Biochemist: A tryptophan sits in a loop at this site, with several arginines on the site's helices. The target is an ABC transporter from the Rhizobium/Agrobacterium group: MKVSPGHSLTVNLPATATAAAVQFSVAAGQCLVVMGPSGVGKTTMLRKLADLDPHEGSVLLGDQPQQGMPGPHWRRQVTYVSSDAGWWAPRVRDHFDPDSDPAGVMARLGLSPDKFDSPPQNLSSGERQRMALIRALVRTPRFLLLDEPTSALDEETTRLVEAALEETKNRGCGLVLVTHDAAQGERLADQKLVLRRAQ

The starting minibinder is: LSPIIKALKELQKNAKGKEAEVLQQFIQFLEEEEEGEGDGRRRRRRFREIRPLLSKVKNEQLTDLYYIVEDELD

Here is the predicted structure of the unmutated complex.
């Protein structure tokens, strides 16, 4: 018997000067694909959901409001992965918790072990993109907010990432995925959302 | 925290106006935090006062570093 184990992420964001109001819910273990015109506010929406940008709306994890817990605690549960992730330390490993063991996930995503000790500047854009995803995955968040997570990858590597995302979803992680790749959206979506500009 | 200070100082090299002011406040906080200087409650209040300024500056890298530090200090 399957237990319904996870919380939903429930979102109500009011319209802004540039973006229409947004309302949706994503269950644990489900993937919402988000599409919309360039510049409509897809990245801003993800950042608001992760408590990285202010908003006047409501974001709930189950019945727990975002403003009802410290931002770092929220972000460990609802984790944003940027299309252009920031790297602040000399080696990739310096950006991971000391107890992390990303080697297995790195191998599955086609990354050689030596990349963990490399300066982030020495990685290709696709390698940095996969490392940013791995950094989030090893923390086992309840929700993962993905901003164009495969944009710098070839087709073969994209499929490796998609398989890892499916496995993550199957373990109960909810996904909110922003992608311009319509075929990727069709492969991964349980729900779809199109963001619209404000009138 | 020393690698983050270095990253902020790189951003500071080309910063002007409000962005430069925010960077200076952020760097000052981190330097004081490393030194254990002064009243910790007052330092943390000044750090939190930076948060509303992030939306006015609209520098994503600066904003990302702010939240990395907030997460590390928790």
């Amino acid at each position: 018997m399957k237990v319904s184990p996870g919380h939903s992420l429930t979102v109500n964001l009011p319209a802004t000067a540039t973006a229409a109001a947004v309302q949706f819910s994503v269950a644990a273990g489900q993937c919402l694909v988000v599409m919309g015109p360039s510049g409509v506010g897809k990245t801003t929406m993800l950042r608001k959901l992760a408590d990285l940008d202010p908003h006047e709306g409501s974001v709930l994890l189950g019945d727990q409001p975002q403003q009802g817990m410290p931002g770092p605690h929220w972000r460990r549960q609802v984790t944003y992965v940027s299309s252009d992730a920031g790297w602040w330390a000399p080696r990739v490993r310096d950006h991971f918790d000391p107890d992390s063991d990303p080697a297995g996930v790195m191998a599955r995503l086609g990354l050689s072990p030596d990349k963990f000790d490399s300066p982030p500047q020495n990685l290709s854009s696709g390698e940095r993109q996969r490392m940013a995803l791995i950094r989030a995955l090893v923390r086992t968040p309840r929700f993962l907010l993905l901003d164009e997570p495969t944009s710098a990858l070839d087709e073969e590597t994209t499929r490796l990432v998609e398989a890892a995302l499916e496995e993550t979803k199957n373990r109960g992680c909810g996904l909110v995925l922003v992608t311009h790749d319509a075929a990727q959206g069709e492969r991964l979506a349980d729900q779809k959302l199109v963001l619209r500009r404000a009138q | 925290l020393s690698p983050i200070i270095k990253a902020l100082k790189e951003l500071q090299k080309n910063a002007k106006g409000k962005e430069a002011e925010v960077l200076q406040q952020f760097i000052q906080f981190l330097e004081e935090e490393e030194e254990g200087e002064g009243d910790g409650r007052r330092r943390r209040r000044r750090f939190r006062e930076i948060r509303p300024l992030l939306s006015k500056v609209k520098n994503e890298q600066l904003t990302d570093l702010y939240y990395i530090v907030e997460d590390e200090l928790d």

Structural biologist: Every structure and binding effect here comes from computation, not measurement. The starting design, our first baseline, has no reliably predicted placement on the target.

Biochemist: What do T63E and E70D do in the binder's fourth helix?

Structural biologist: The variant is predicted to bind worse. One change adds a negative charge and the other shortens an acidic side chain, but neither design docks convincingly, so contacts cannot say why.

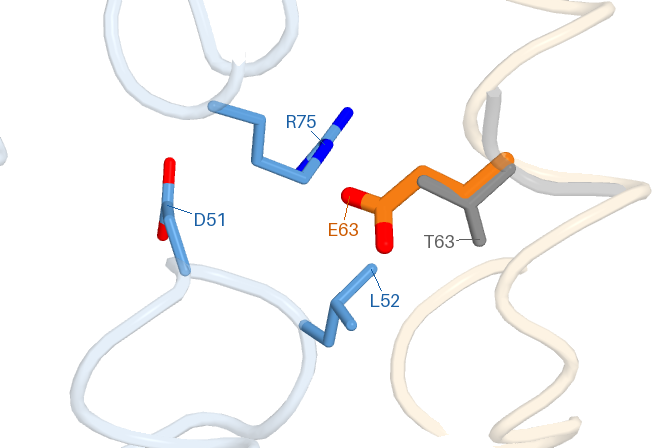
Binder change T63E with target D51, L52 and R75, showing the old side chain in gray, the new in orange and target residues in blue. The close-ups each come from a single predicted structure, whose polar contacts are dashed; the text follows the consensus of the predictions, so the two can differ.

Biochemist: How about P3S in the first helix, with D64E, L65M and E70Q in the fourth?

Structural biologist: The modelled interaction gets weaker. The placement stays uncertain, leaving the cause open.

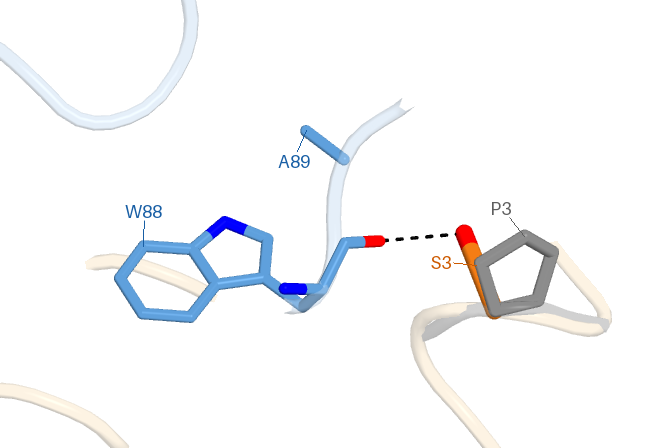
Binder change P3S with target W88 and A89.

Biochemist: And I68V with D71N?

Structural biologist: That pair is predicted to be deleterious. It trims a hydrophobic side chain and removes a charge, again without a trustworthy structure to interpret.

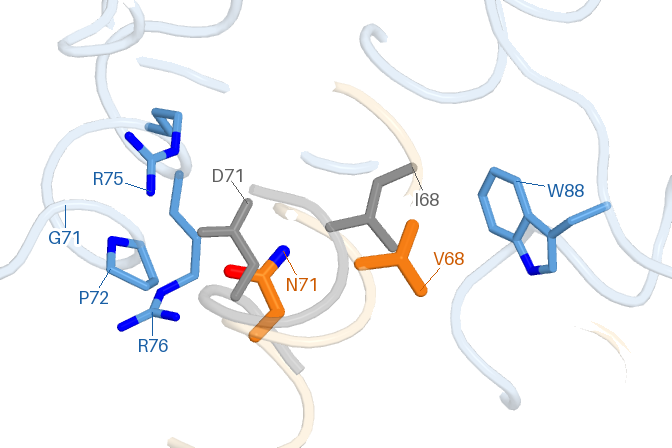
Binder changes I68V and D71N with target P72, R75, R76 and W88.

Biochemist: What about P3L, I4F, T63E and I68D?

Structural biologist: This variant is predicted to bind far better, and becomes the baseline. A well-defined complex appears. The binder's L3 and F4 lie against target W88, with L3 also touching target D94. In the fourth helix, E63 forms a salt bridge with target R47, while D68 rests against target W88, hydrogen bonds to it and pairs with target R135.

Tryptophan offers a broad hydrophobic face and a hydrogen-bond donor, so nonpolar side chains plus a carboxylate plausibly suit it. No single change can take the credit, and T63E also appears in a variant that fails to dock clearly.

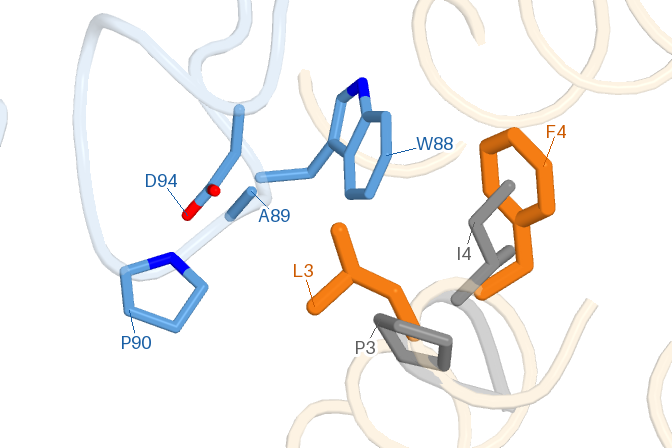
Binder changes P3L and I4F with target W88, P90 and D94.

Biochemist: What happens with L11I and E60S?

Structural biologist: They are predicted to be neutral, so the baseline stays. Neither leucine nor isoleucine at binder position 11 keeps in touch with the target. S60 removes a negative charge near target D84 but only grazes that loop, suggesting the repulsion costs little.

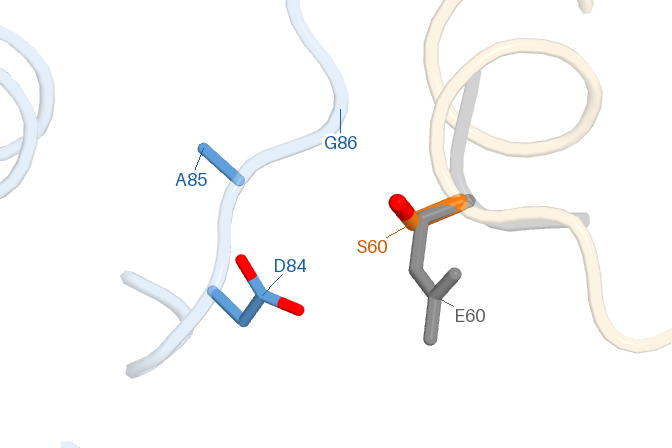
Binder change E60S with target D84, A85 and G86.

Biochemist: And L62F with E70D?

Structural biologist: Together they are predicted to destabilize the complex greatly, and its arrangement becomes uncertain. In the baseline, the binder's E70 lies against target P72 and forms a salt bridge with R75, while binder L62 has no lasting target contact. The shorter acid might reach less well, or phenylalanine might disturb the binder's own packing.

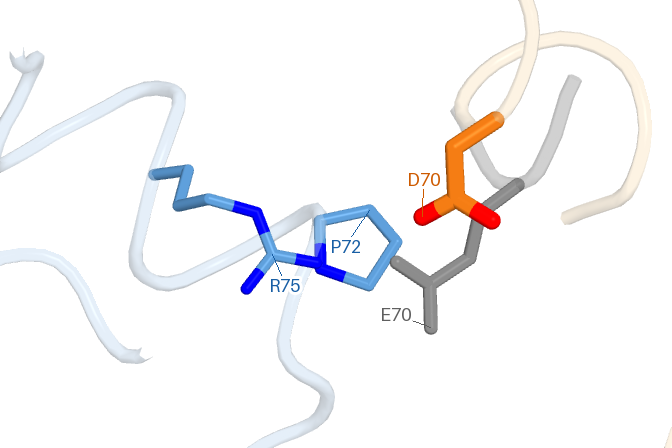
Binder change E70D with target P72 and R75.

Biochemist: How do L3K, F4L, E63W and D64T fare?

Structural biologist: The modelled interaction gets much weaker, with no dependable docking. The changes alter the binder's L3 and F4 against target W88, remove the acid paired with target R47, and replace binder D64, which hydrogen bonds to the target's G86 backbone. Any of these could contribute.

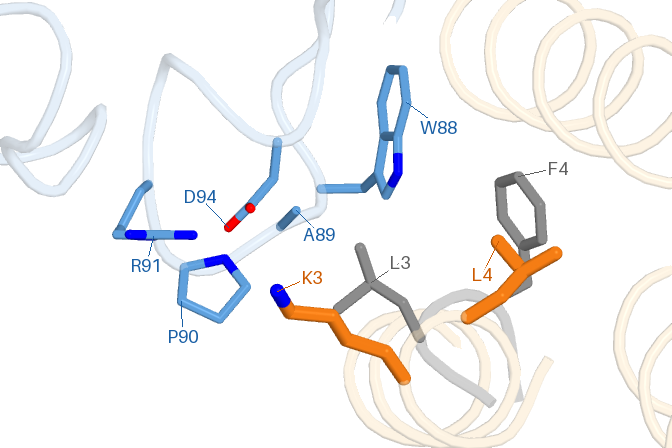
Binder changes L3K and F4L with target W88, P90 and D94.

Biochemist: What about D68Y and E70Q?

Structural biologist: Predicted binding is far worse. The binder's Y68 still touches target W88 and hydrogen bonds to R135, but loses aspartate's salt bridge and its hydrogen bond to W88. Binder Q70 merely brushes target R75. The binder shifts, gaining hydrogen bonds to target S83 and D84, while its L3 leaves target W88 and its R51 loses a salt bridge to target D51. Lost charge pairing and tyrosine's bulk may both matter.

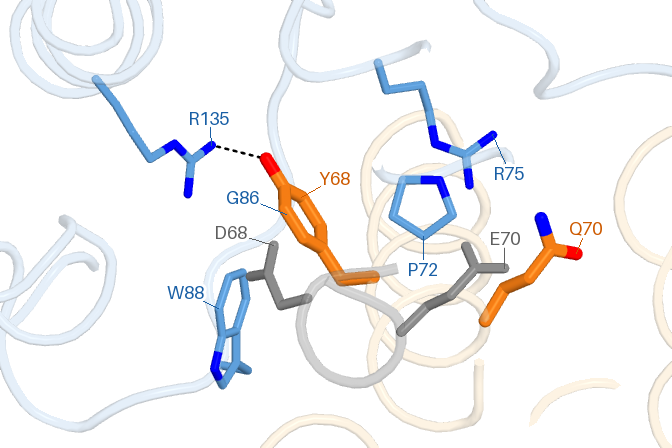
Binder changes D68Y and E70Q with target P72, R75, W88 and R135.

Biochemist: And D68V with E70D?

Structural biologist: These are predicted to be strongly deleterious. The binder's D70 keeps glutamate's contacts with target P72 and R75. V68 still lies against target W88, but can neither hydrogen bond to it nor pair with R135, making it the likelier culprit, though it is not isolated. Binder D64 also trades target G86 for W88, and binder D71 loses a backbone hydrogen bond to target R76.

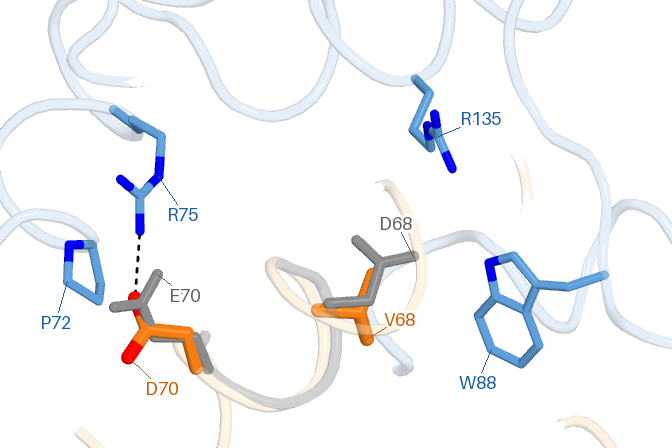
Binder changes D68V and E70D with target P72, R75, W88 and R135.

Biochemist: What do E60D and E70F give?

Structural biologist: A variant predicted to bind far worse, with no clear placement. The binder's D60 retains the negative charge that sits near target D84 in the baseline, while F70 cannot form a salt bridge with target R75. Since serine is tolerated at position 60, suspicion falls more on position 70.

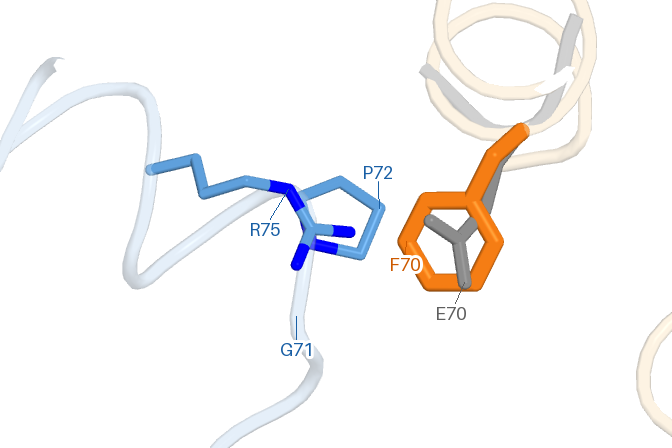
Binder change E70F with target P72 and R75.

Biochemist: How about R51Y in the third helix, with E70V?

Structural biologist: The modelled interaction weakens sharply, and the docking becomes unreliable. The binder's R51 pairs with target D51 and hydrogen bonds to its backbone, though it also sits near the positive target R75. Tyrosine gives up that charge pairing, and valine gives up binder E70's pairing with R75. Their effects cannot be separated here.

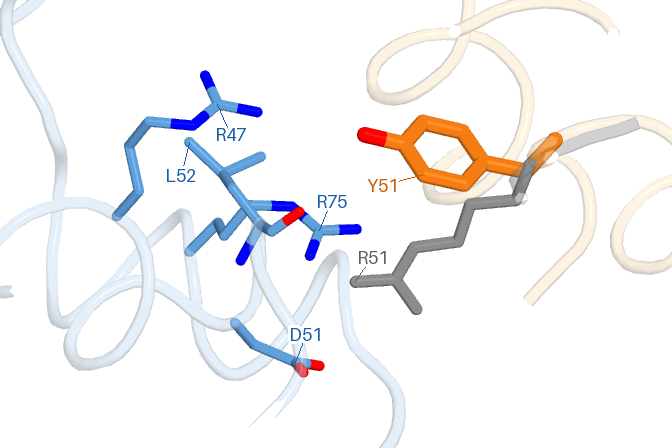
Binder change R51Y with target R47, D51, L52 and R75.

Biochemist: And R51E, E60N, D71N and D74E?

Structural biologist: Predicted binding is about the same, so the baseline stands. The binder's E51 leaves target D51 and pairs with R75, turning repulsion into attraction. N60 likewise swaps repulsion for hydrogen bonds with target D84. N71 loses aspartate's salt bridges to target R76 and R139 but still hydrogen bonds to R76. At the binder's tail, E74 keeps the contacts with target P72 and R76 and reaches the H73 backbone. Gains and losses may cancel.

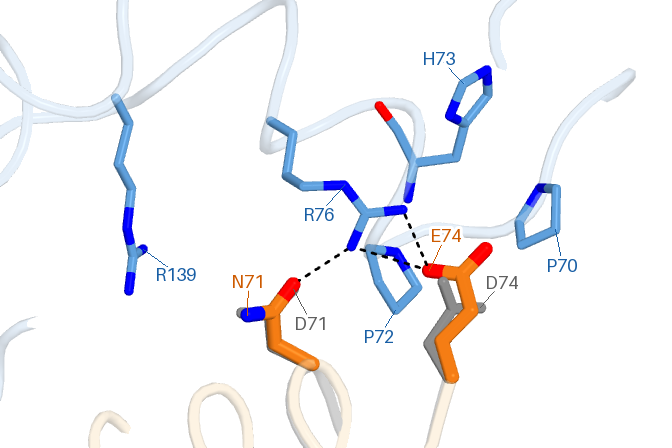
Binder changes D71N and D74E with target P72, H73, R76 and R139.

Biochemist: What about L8A and S55R?

Structural biologist: The pair is predicted to stabilize the complex, and is carried into the baseline. In the binder's third helix, S55 has no lasting target contact, whereas R55 lies against target P54. Arginine's long aliphatic stem can cover a proline ring, which may explain the gain. Binder position 8 makes no persistent contact either way, but an indirect contribution from L8A remains possible.

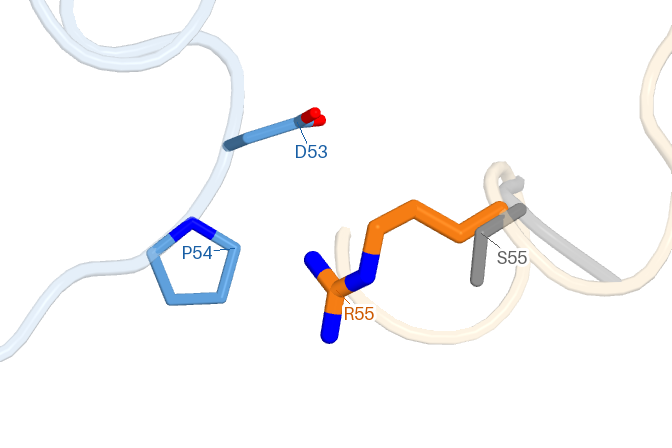
Binder change S55R with target D53 and P54.

Biochemist: How do L3K, Y67F, D68S and D74S compare?

Structural biologist: They are predicted to be neutral, and are not kept. The binder's K3 leaves target W88 and hydrogen bonds to the D94 backbone. F67 lies against target L52 and R75 as tyrosine does, so the hydroxyl seems dispensable. S68 still touches target W88, and S68 and S74 replace salt bridges with hydrogen bonds to target R135 and R76, respectively. Meanwhile, binder D64 leaves the target's G86 backbone to hydrogen bond with W88 and pair with R135, perhaps taking over D68's role.

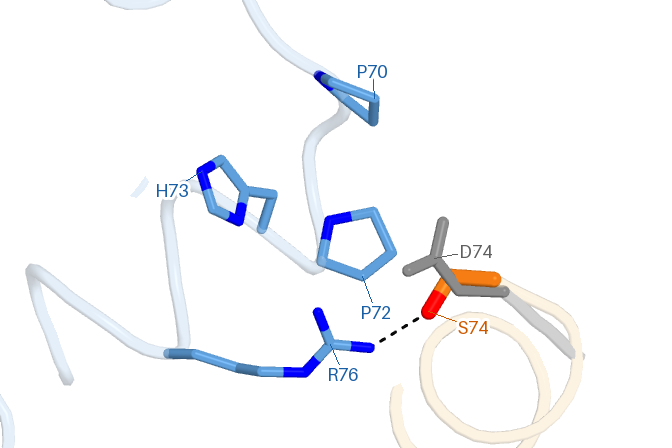
Binder change D74S with target P72, H73 and R76.

Biochemist: And L3V, Q61L, D64E and E70V?

Structural biologist: This set is predicted to destabilize the complex severely, leaving no credible placement. Leucine cannot reproduce a side-chain hydrogen bond from binder Q61 to the target's W87 backbone, and V70 cannot pair with target R75. The other changes shorten binder L3 beside target W88 and lengthen binder D64 beside target G86. The blame could be shared.

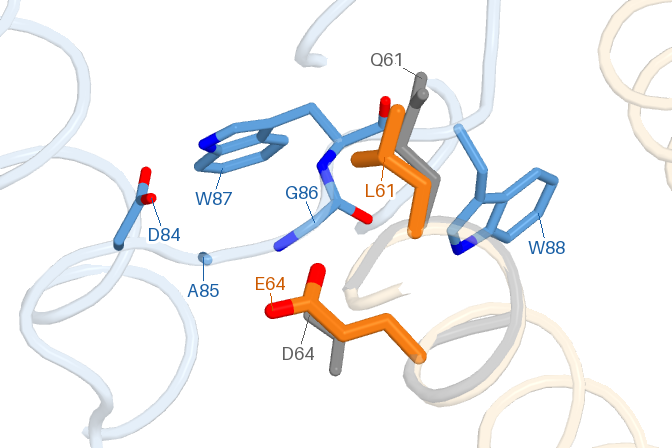
Binder changes Q61L and D64E with target G86, W87 and W88.

Biochemist: What about R51Q, Q61K, D64A and D74A?

Structural biologist: The modelled interaction is essentially unchanged, and the baseline stays. The binder's Q51 hardly reaches target D51. K61 and A64 still touch target W87 and G86, respectively, but lose the hydrogen bonds to their backbones. A74 keeps target P72 and gives up the salt bridge to R76. Those polar contacts therefore look dispensable.

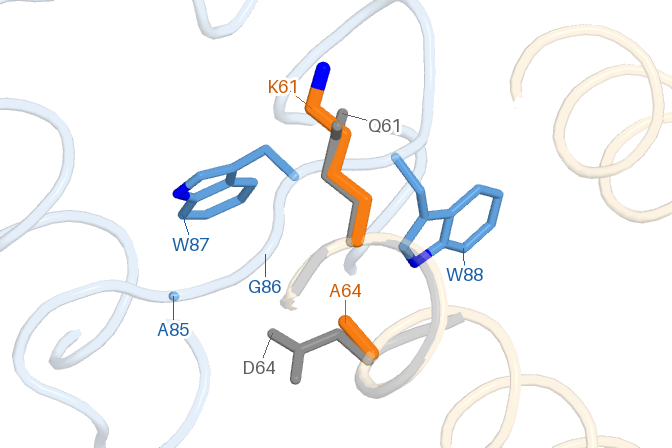
Binder changes Q61K and D64A with target G86, W87 and W88.

Biochemist: Which design comes out best overall?

Structural biologist: The one carrying P3L, I4F, L8A, S55R, T63E and I68D, predicted to bind far better than the start through a well-defined interface: LSLFIKAAKELQKNAKGKEAEVLQQFIQFLEEEEEGEGDGRRRRRRFREIRPLLRKVKNEQLEDLYYDVEDELD

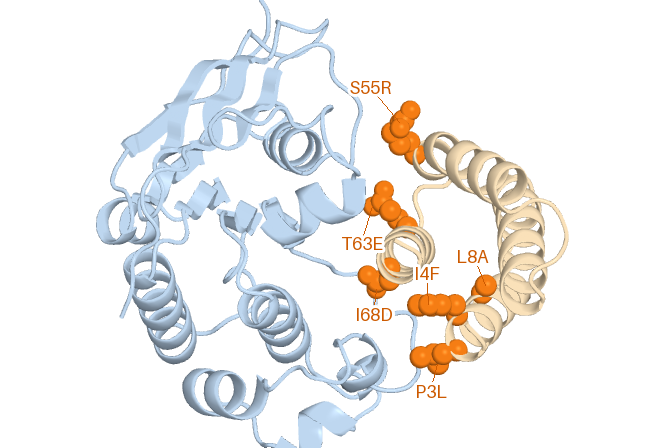
The whole final complex, with the target pale blue, the binder pale orange and side chains that differ from the start as orange spheres.

Biochemist: So what does this target want from a binder?

Structural biologist: The predictions favor nonpolar cover for target W88, supplied by the binder's L3, F4, A7 and L65, although lysine can be tolerated at position 3. They also favor an acidic fourth helix facing the target's arginines: E63 for R47, D68 for R135, E70 for R75, and D71 for R76 and R139. An aromatic ring at binder position 67 suits target L52 and R75, and arginine at 55 appears to suit target P54.

Binder positions 51, 60, 61, 64, 71 and 74 accept some substitutions in combination. The predictions argue against valine or tyrosine at 68, where aspartate or, with compensation, serine fits. They also argue against replacing E70: every variant that does so is predicted to bind worse, though always alongside other changes.